The target is a bacterial lipid-transfer protein, possibly a single domain of it. Its binding site spans a hydrophobic helical surface, a neighbouring set of strands and a few loop residues.

Target sequence: MLAADNRARELRENPAWITGIEHRIESPALGARDITESPSTKLAAKIATGGHTGDIDVAEIHGPFTHQHLIVAEAIRIPGKTKVNPSGGPLAANPMFAAGLERIGFAAQHIWDGSARRVLAHATSGPALQQNLVAVMEGRG

The starting design is a three-helix minibinder of 64 residues: QHNDLAGHLIIAAVALAAAGGSEEDVDRNIETAKEMARRGYTSMSEDEVERRIREMVEEYRRNH

Folding the sequences together gives this model.
Amino acid sequence: MLAADNRARELRENPAWITGIEHRIESPALGARDITESPSTKLAAKIATGGHTGDIDVAEIHGPFTHQHLIVAEAIRIPGKTKVNPSGGPLAANPMFAAGLERIGFAAQHIWDGSARRVLAHATSGPALQQNLVAVMEGRG
Amino acid sequence: QHNDLAGHLIIAAVALAAAGGSEEDVDRNIETAKEMARRGYTSMSEDEVERRIREMVEEYRRNH
């Protein structure tokens, strides 16, 4: 069900609060970077999560290519039990910027519908994961 | 080192998180965004960040 009236009621019952949000940028010179890692994502996630990932129920991460998805997941240190991209993910379907906004929206929806209590959203832009934002959202119940 | 894209993502993330809550929840989420502005993650003032978030929340609520 995603009828407008029912959805608005669900949103009012399970608000999402951003408990951490961080944005980091990599060096623009590819020769100055190890592109098999994402230090900017690692730092943004560490700050946004407060260094605590063990209770993240869902992660909606932005990785336009399969190898970048793995780099991002490793950088965040997503626990094995965390559901990653249960919404289906943006891997092939969406423009880069729109896919980042979609990650944030899907992460919030998991709070709104009551299926998750703490979620992480990741959005990236630019070549080789140039810019990375991590947001952590929590519900009240 | 942050740019306009960072500001837009922060505004969108806060607005989306806040859209399902009470006005107190909106205010709380907006305070998080204002703190990001104070730390220099965007060139927008705290007042501009708040105004844009409230506009986006209202638009989201009208369309959902």
């Amino acid at each position: 069900m995603l009828a407008a009236d029912n959805r608005a009621r669900e949103l009012r019952e399970n608000p999402a609060w951003i408990t951490g949000i961080e944005h980091r940028i990599e060096s623009p010179a590819l020769g100055a970077r190890d592109i098999t890692e994402s230090p900017s994502t690692k730092l943004a996630a560490k700050i946004a999560t407060g260094g605590h990932t063990g209770d993240i129920d869902v992660a909606e991460i932005h990785g336009p290519f399969t190898h970048q998805h793995l780099i991002v997941a490793e950088a965040i240190r997503i626990p094995g039990k965390t559901k990653v991209n249960p919404s289906g993910g943006p891997l092939a379907a969406n423009p880069m910027f729109a896919a980042g906004l979609e990650r944030i929206g899907f992460a919030a929806q998991h709070i709104w519908d009551g299926s998750a209590r703490r979620v992480l959203a990741h959005a990236t832009s630019g070549p080789a994961l140039q810019q990375n934002l991590v947001a952590v959202m929590e519900g009240r119940g | 080192q942050h740019n306009d894209l960072a500001g837009h993502l922060i505004i969108a993330a806060v607005a989306l998180a806040a859209a399902g809550g009470s006005e107190e929840d909106v205010d709380r989420n907006i305070e998080t965004a204002k703190e990001m502005a104070r730390r220099g993650y965007t060139s927008m003032s705290e007042d501009e960040v708040e105004r844009r978030i409230r506009e986006m929340v209202e638009e989201y609520r009208r369309n959902h």

The binder's first helix lies across target Phe97, Ile104 and Leu133, while its second follows the target strand around Trp17 and Ile18. All structures and binding outcomes here come from computation, and none has been measured. Each candidate is compared with the baseline, the best design up to that point.

The first candidate is N3Q/T32I. Binder Asn3 hydrogen-bonds to target Gln131, and Thr32, in the second helix, only grazes target Ile18 and Ile21. The prediction is that the pair weakens binding. The complex cannot be placed reliably, so the new contacts are unknown. Glutamine may be too long for the same hydrogen bond, or isoleucine may crowd the strand.

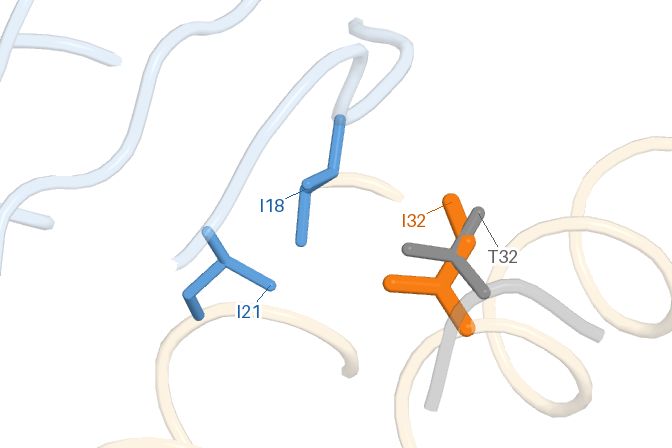
T32I beside target Ile18 and Ile21, with the old side chain gray, the new one orange and target residues blue. Dashes in these pictures mark polar contacts in a single prediction; a bond that most other predictions lack is treated as absent in the text.

G20W/M36L replaces binder Gly20, a loop residue with a backbone-to-backbone hydrogen bond to target Arg12, and Met36, which rests on target Ile21. In summary, it is a predicted setback. No dependable pose emerges. Tryptophan could be too bulky for the loop, and branched leucine may fit Ile21 less well than flexible methionine.

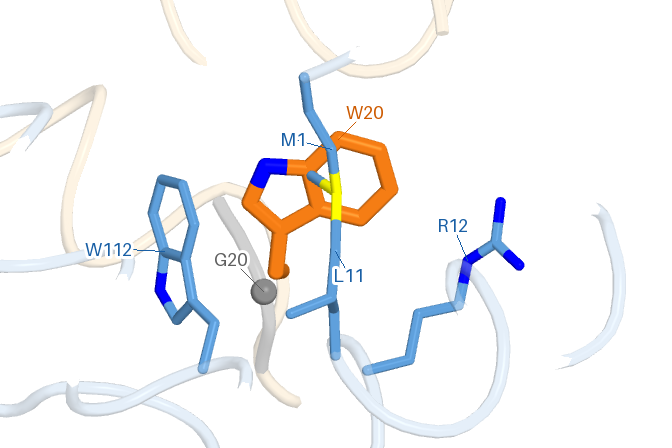
G20W with target Met1, Leu11, Arg12 and Trp112.

G20Q/T32I again alters the binder glycine bonded to target Arg12 and the threonine near target Ile18 and Ile21. Introduce these and the model gives a decline in binding. The binder's position is uncertain. T32I is common to two weaker candidates, which makes it a suspect, though it is never tested alone.

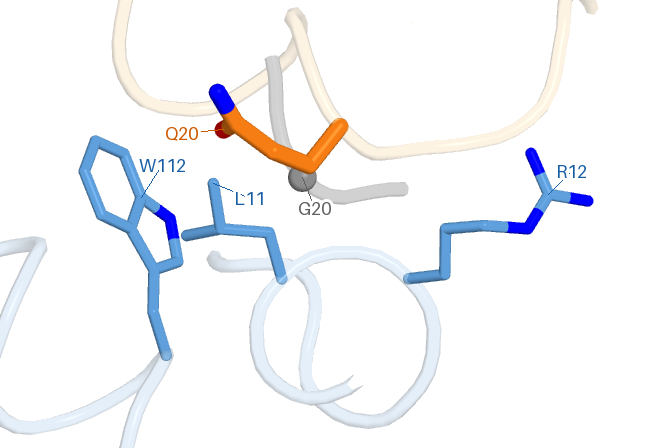
G20Q with target Leu11, Arg12 and Trp112.

G20N/I53A pairs another replacement of the Arg12-bonded glycine with one at binder Ile53, a third-helix residue with no lasting target contact. According to the prediction, this variant binds better than the baseline. Asn20 lies against target Trp112, while Ala53 stays off the interface. Asparagine tolerates backbone angles otherwise typical of glycine, so it may preserve the turn while adding contact, although Ala53 could help indirectly. Both replacements enter the baseline.

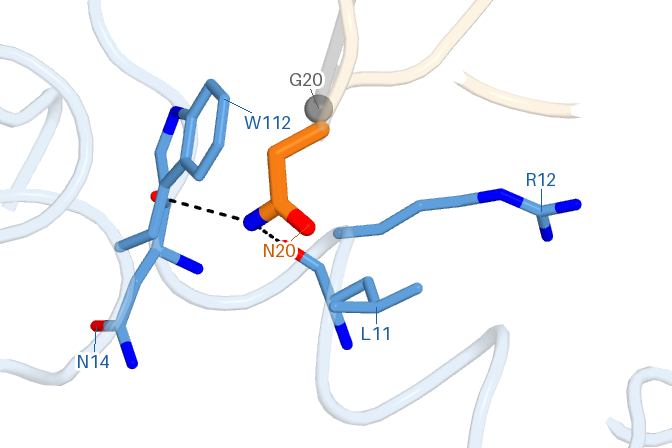
G20N with target Leu11, Arg12, Asn14 and Trp112.

A6V/L9F enlarges two residues of the binder's first helix. Ala6 touches target His23, and Leu9 touches target Phe97 and Gly100. As for its status, predicted affinity is about the same as the baseline's. Val6 keeps the His23 contact, and Phe9 spreads over target Met96, Phe97, Gly100, Leu101, Ile104, Ala123 and Leu133. The hydrophobic patch seems to have room for a ring, but the contacts do not explain why this brings no gain. The baseline stays.

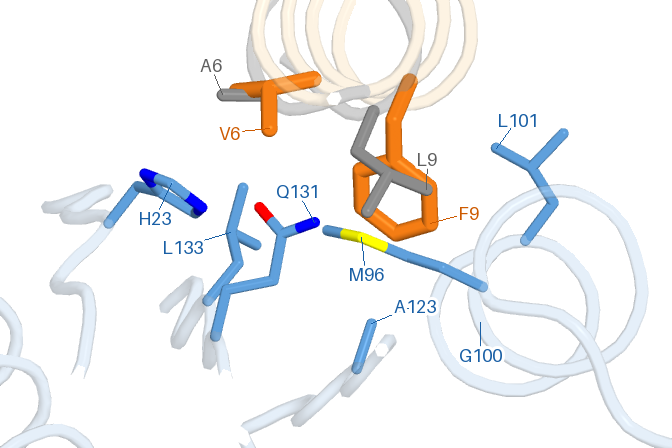
L9F and A6V with target His23, Met96, Gly100, Leu101, Ala123, Gln131 and Leu133.

In L5M/Y60Q, the outgoing binder residues are Leu5, which sits against target Phe97, and third-helix Tyr60, which meets target Trp112. The expectation is that this weakens binding. Met5 still reaches Phe97, but Gln60 makes no persistent contact. Binder Arg39 also loses its proximity to the like-charged target Arg24, which should if anything help. Losing the aromatic contact at position 60 is the likelier cost.

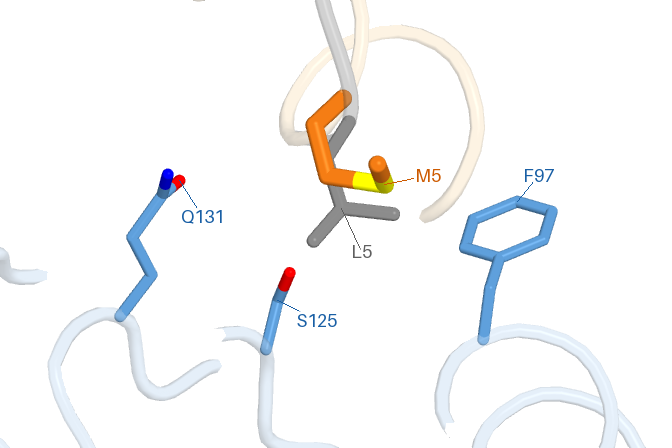
L5M with target Phe97, Ser125 and Gln131.

A6M/N29E replaces binder Ala6, next to target His23, and Asn29, which hydrogen-bonds from the second helix to the backbone of target Ala16 and Ile18. The computed verdict is a large setback. The model finds no trustworthy arrangement. An asparagine amide can both donate and accept hydrogen bonds along a strand edge, whereas glutamate is longer and only accepts. Methionine may also overfill a space that accommodates alanine or valine.

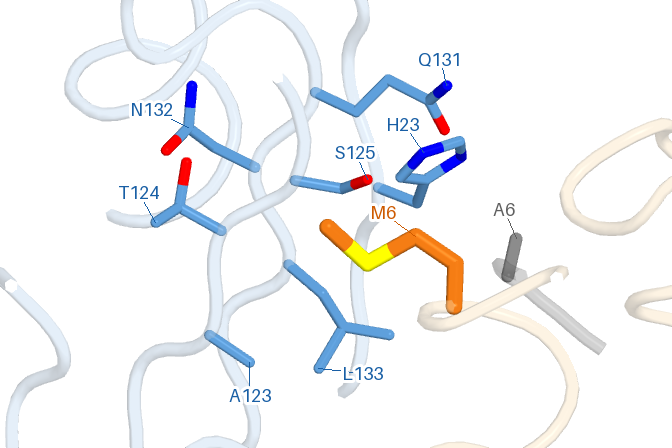
A6M with target His23, Ala123, Thr124, Ser125, Gln131, Asn132 and Leu133.

R28A/Y41L changes binder Arg28, which lies along target Trp17, and loop residue Tyr41, which hydrogen-bonds to target Glu22 and leans on Glu22 and His23. Make these replacements and predicted binding falls steeply. No pose is convincing. Alanine cannot cover a tryptophan ring as arginine does, and leucine lacks the tyrosine hydroxyl, so two anchors probably go at once.

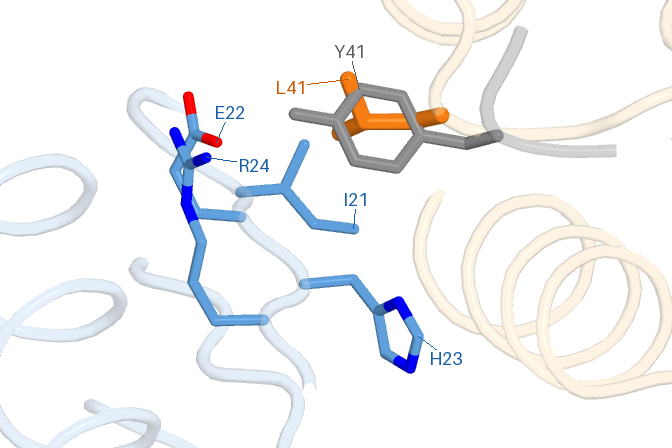
Y41L with target Ile21, Glu22, His23 and Arg24.

L9V/N20F alters binder Leu9, in contact with target Phe97 and Gly100, and Asn20, in contact with target Trp112. By the prediction, this variant binds worse than the baseline. Its placement is unresolved. Valine is shorter and less suited to a helix, and may underfill a patch that takes leucine or phenylalanine. The ring at position 20 may also strain the turn.

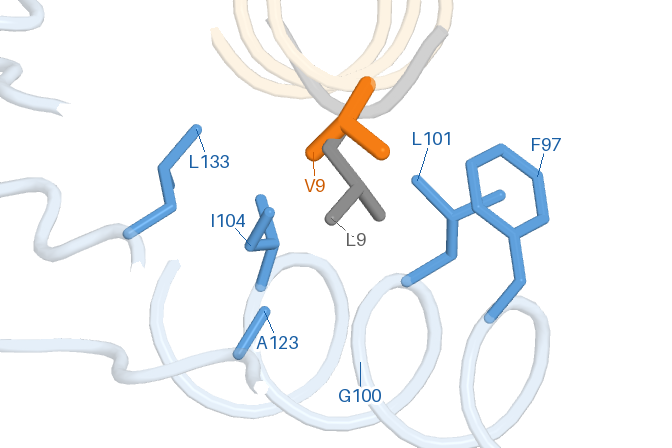
L9V with target Phe97, Gly100, Leu101, Ile104, Ala123 and Leu133.

Q1L/N29D replaces the binder's terminal Gln1, which just brushes target Ile25, and Asn29, bonded to the backbone of target Ala16 and Ile18. Its modelled affinity is greatly diminished versus the baseline. There is no credible complex to inspect. With Gln1 so peripheral, Asp29 is the more plausible cause: it has asparagine's shape but cannot donate a hydrogen bond, and would put a negative charge near a backbone carbonyl.

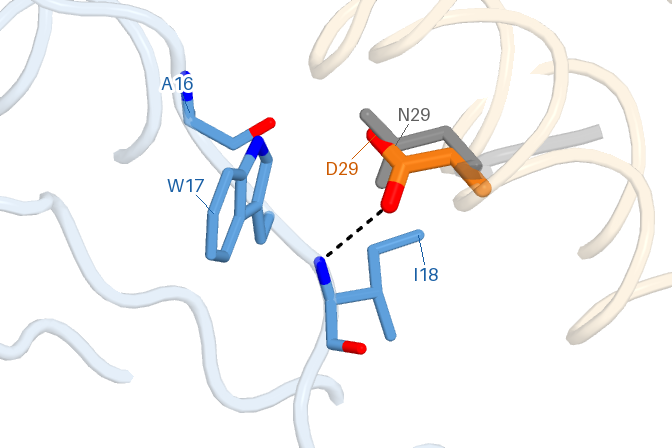
N29D with target Ala16, Trp17 and Ile18.

A18V/N20Y concerns the end of the binder's first helix and the following loop, where Ala18 lightly touches target Ala16 and Asn20 meets target Trp112. The forecast is that it weakens binding sharply. The model cannot settle on a pose. Every candidate with an aromatic residue at position 20 has scored below its baseline, which suggests a poor fit, though valine may also crowd the helix end.

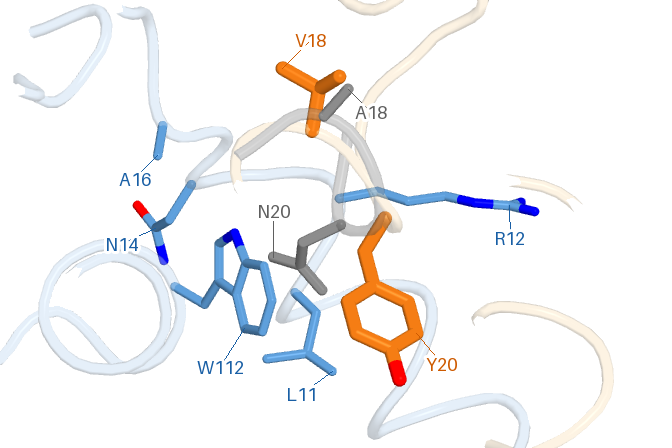
N20Y and A18V with target Leu11, Arg12, Asn14, Ala16 and Trp112.

G21K/N29A changes binder Gly21, a loop residue skimming target Arg12 and Pro15, together with Asn29 and its bonds to the Ala16 and Ile18 backbone. The result, in short, is a major predicted setback. The binding geometry is left undefined. Alanine has no side-chain hydrogen bonds to offer, and lysine may stiffen the loop or repel Arg12. Glutamate, aspartate and alanine at position 29 all accompany large losses, pointing to the amide, although each comes with a second replacement.

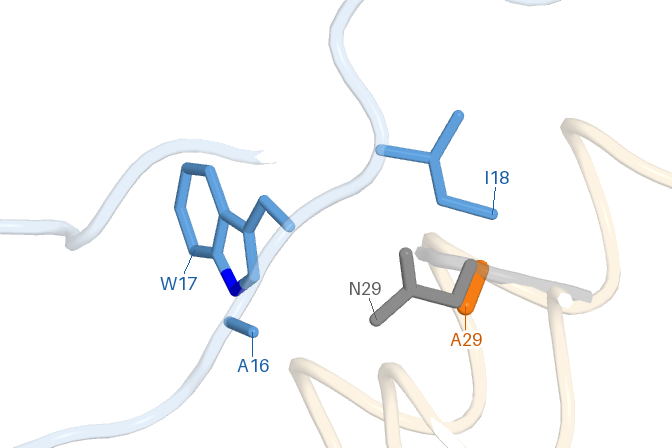
N29A, laid onto the earlier design's pose, with target Ala16, Trp17 and Ile18.

A18L/A19E replaces neighbouring binder alanines: Ala18, at the fringe of target Ala16, and Ala19, against target Trp112. Bring in the pair and what follows is a large decline in computed binding. No reliable pose is available. Glutamate would press a charge against a largely nonpolar ring, and leucine, like valine before it, may be too big for position 18.

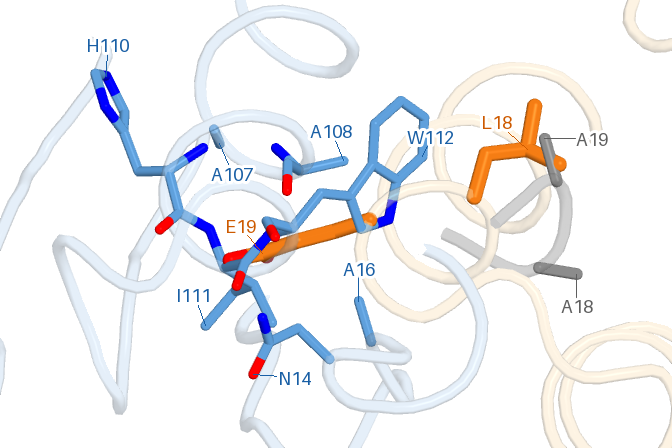
A19E and A18L, laid onto the earlier design's pose, with target Asn14, Ala16, Ala107, Ala108, His110, Ile111 and Trp112.

H8E/R61A changes binder His8, which touches target Phe97 from the first helix, and Arg61, which has no consistent target partner. According to the model, this variant binds better than the baseline. Glu8 retains the Phe97 contact, and Ala61 remains clear of the target. Elsewhere, the backbones of binder Ala19 and Asn20 gain hydrogen bonds to target Arg12, while Tyr60 leaves Trp112. A small repositioning of the binder may be responsible, but neither replacement can be credited alone. Both are carried forward.

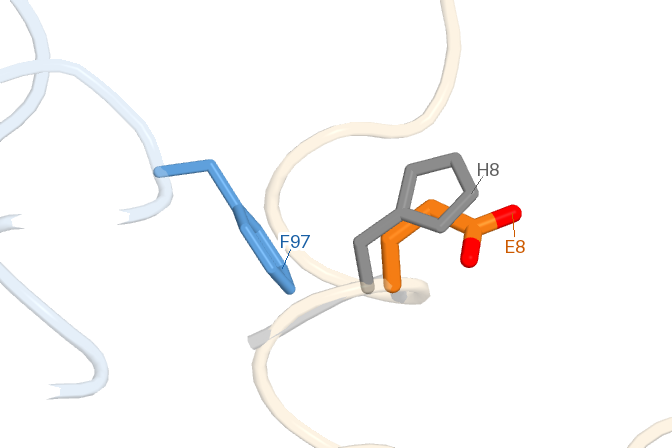
H8E with target Phe97.

A13N/A17L alters two alanines in the binder's first helix, Ala13 against target Ile104 and Ala17 against target Ile18. Predicted affinity stands far below the baseline's. The complex is too uncertain to read contacts from. These methyl groups probably let the helix lie close to the target, so asparagine would bury a polar group and leucine could wedge the surfaces apart.

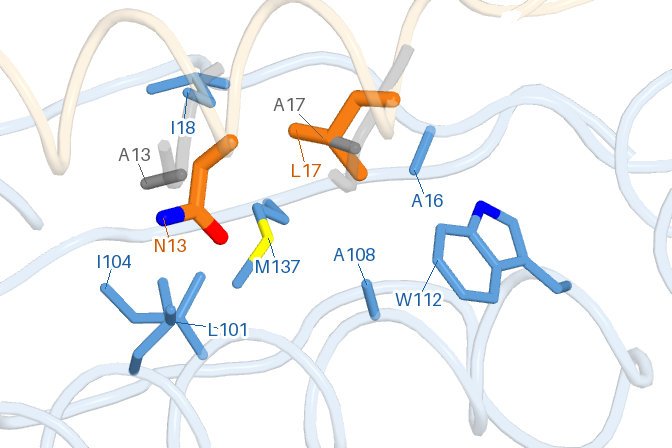
A17L and A13N with target Ala16, Ile18, Leu101, Ile104, Ala108, Trp112 and Met137.

E35R/Y60F replaces binder Glu35, in the second helix, and Tyr60, neither of which holds a stable target contact in this baseline. The prediction is that the pair strengthens binding. Arg35 also stays off the target, but Phe60 settles against target Leu101, and binder Leu16 now reaches Leu101 too. Dropping the hydroxyl plausibly lets the ring join this nonpolar cluster, though the charge reversal at position 35 may contribute. Both replacements are kept.

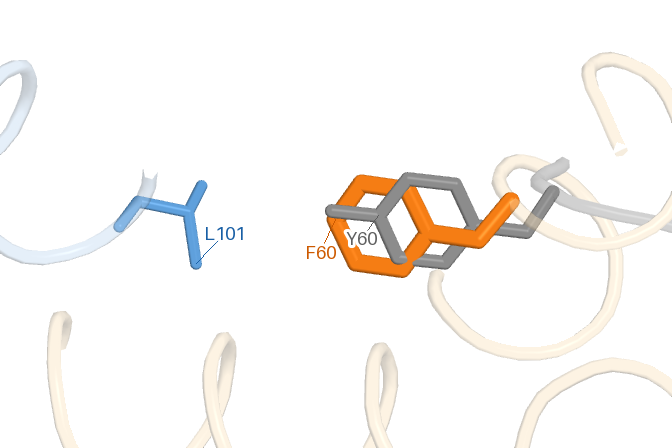
Y60F with target Leu101.

The best design overall carries H8E/G20N/E35R/I53A/Y60F/R61A. It is predicted to bind far better than the starting design, and its interface is modelled with confidence.

Final sequence: QHNDLAGELIIAAVALAAANGSEEDVDRNIETAKRMARRGYTSMSEDEVERRAREMVEEFARNH

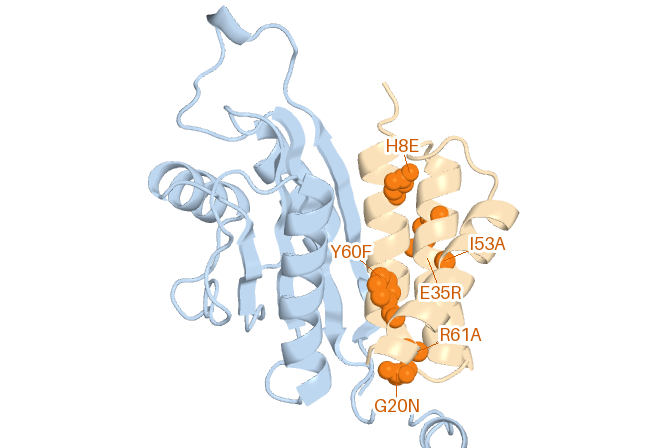
The whole final complex, with the target pale blue, the binder pale orange and side chains that differ from the start as orange spheres.

Since every candidate changes two positions, the preferences of single residues are inferences. The predictions favor a close, nonpolar fit to target Met96, Phe97, Leu101 and Ile104, supplied by binder Leu5, Leu9, Leu16 and Phe60. Position 9 appears to need at least leucine's reach, while positions 13 and 17–19 look best left as alanine. At position 20 they favor asparagine, whose backbone bonds to target Arg12 in the final model.

Along the target strands, the predictions favor precise polar groups, above all the amide of binder Asn29 against the backbone of Ala16 and Ile18. Binder Arg28 and Asp25 hold target Trp17, Asp25 forms a salt bridge with target Arg140, and Tyr41 and Arg39 engage target Glu22. The changes to avoid, on this computed evidence, are replacing Asn29, removing Arg28 and Tyr41 together, placing an aromatic ring at position 20, and adding bulk or charge where the first helix's alanines meet the target.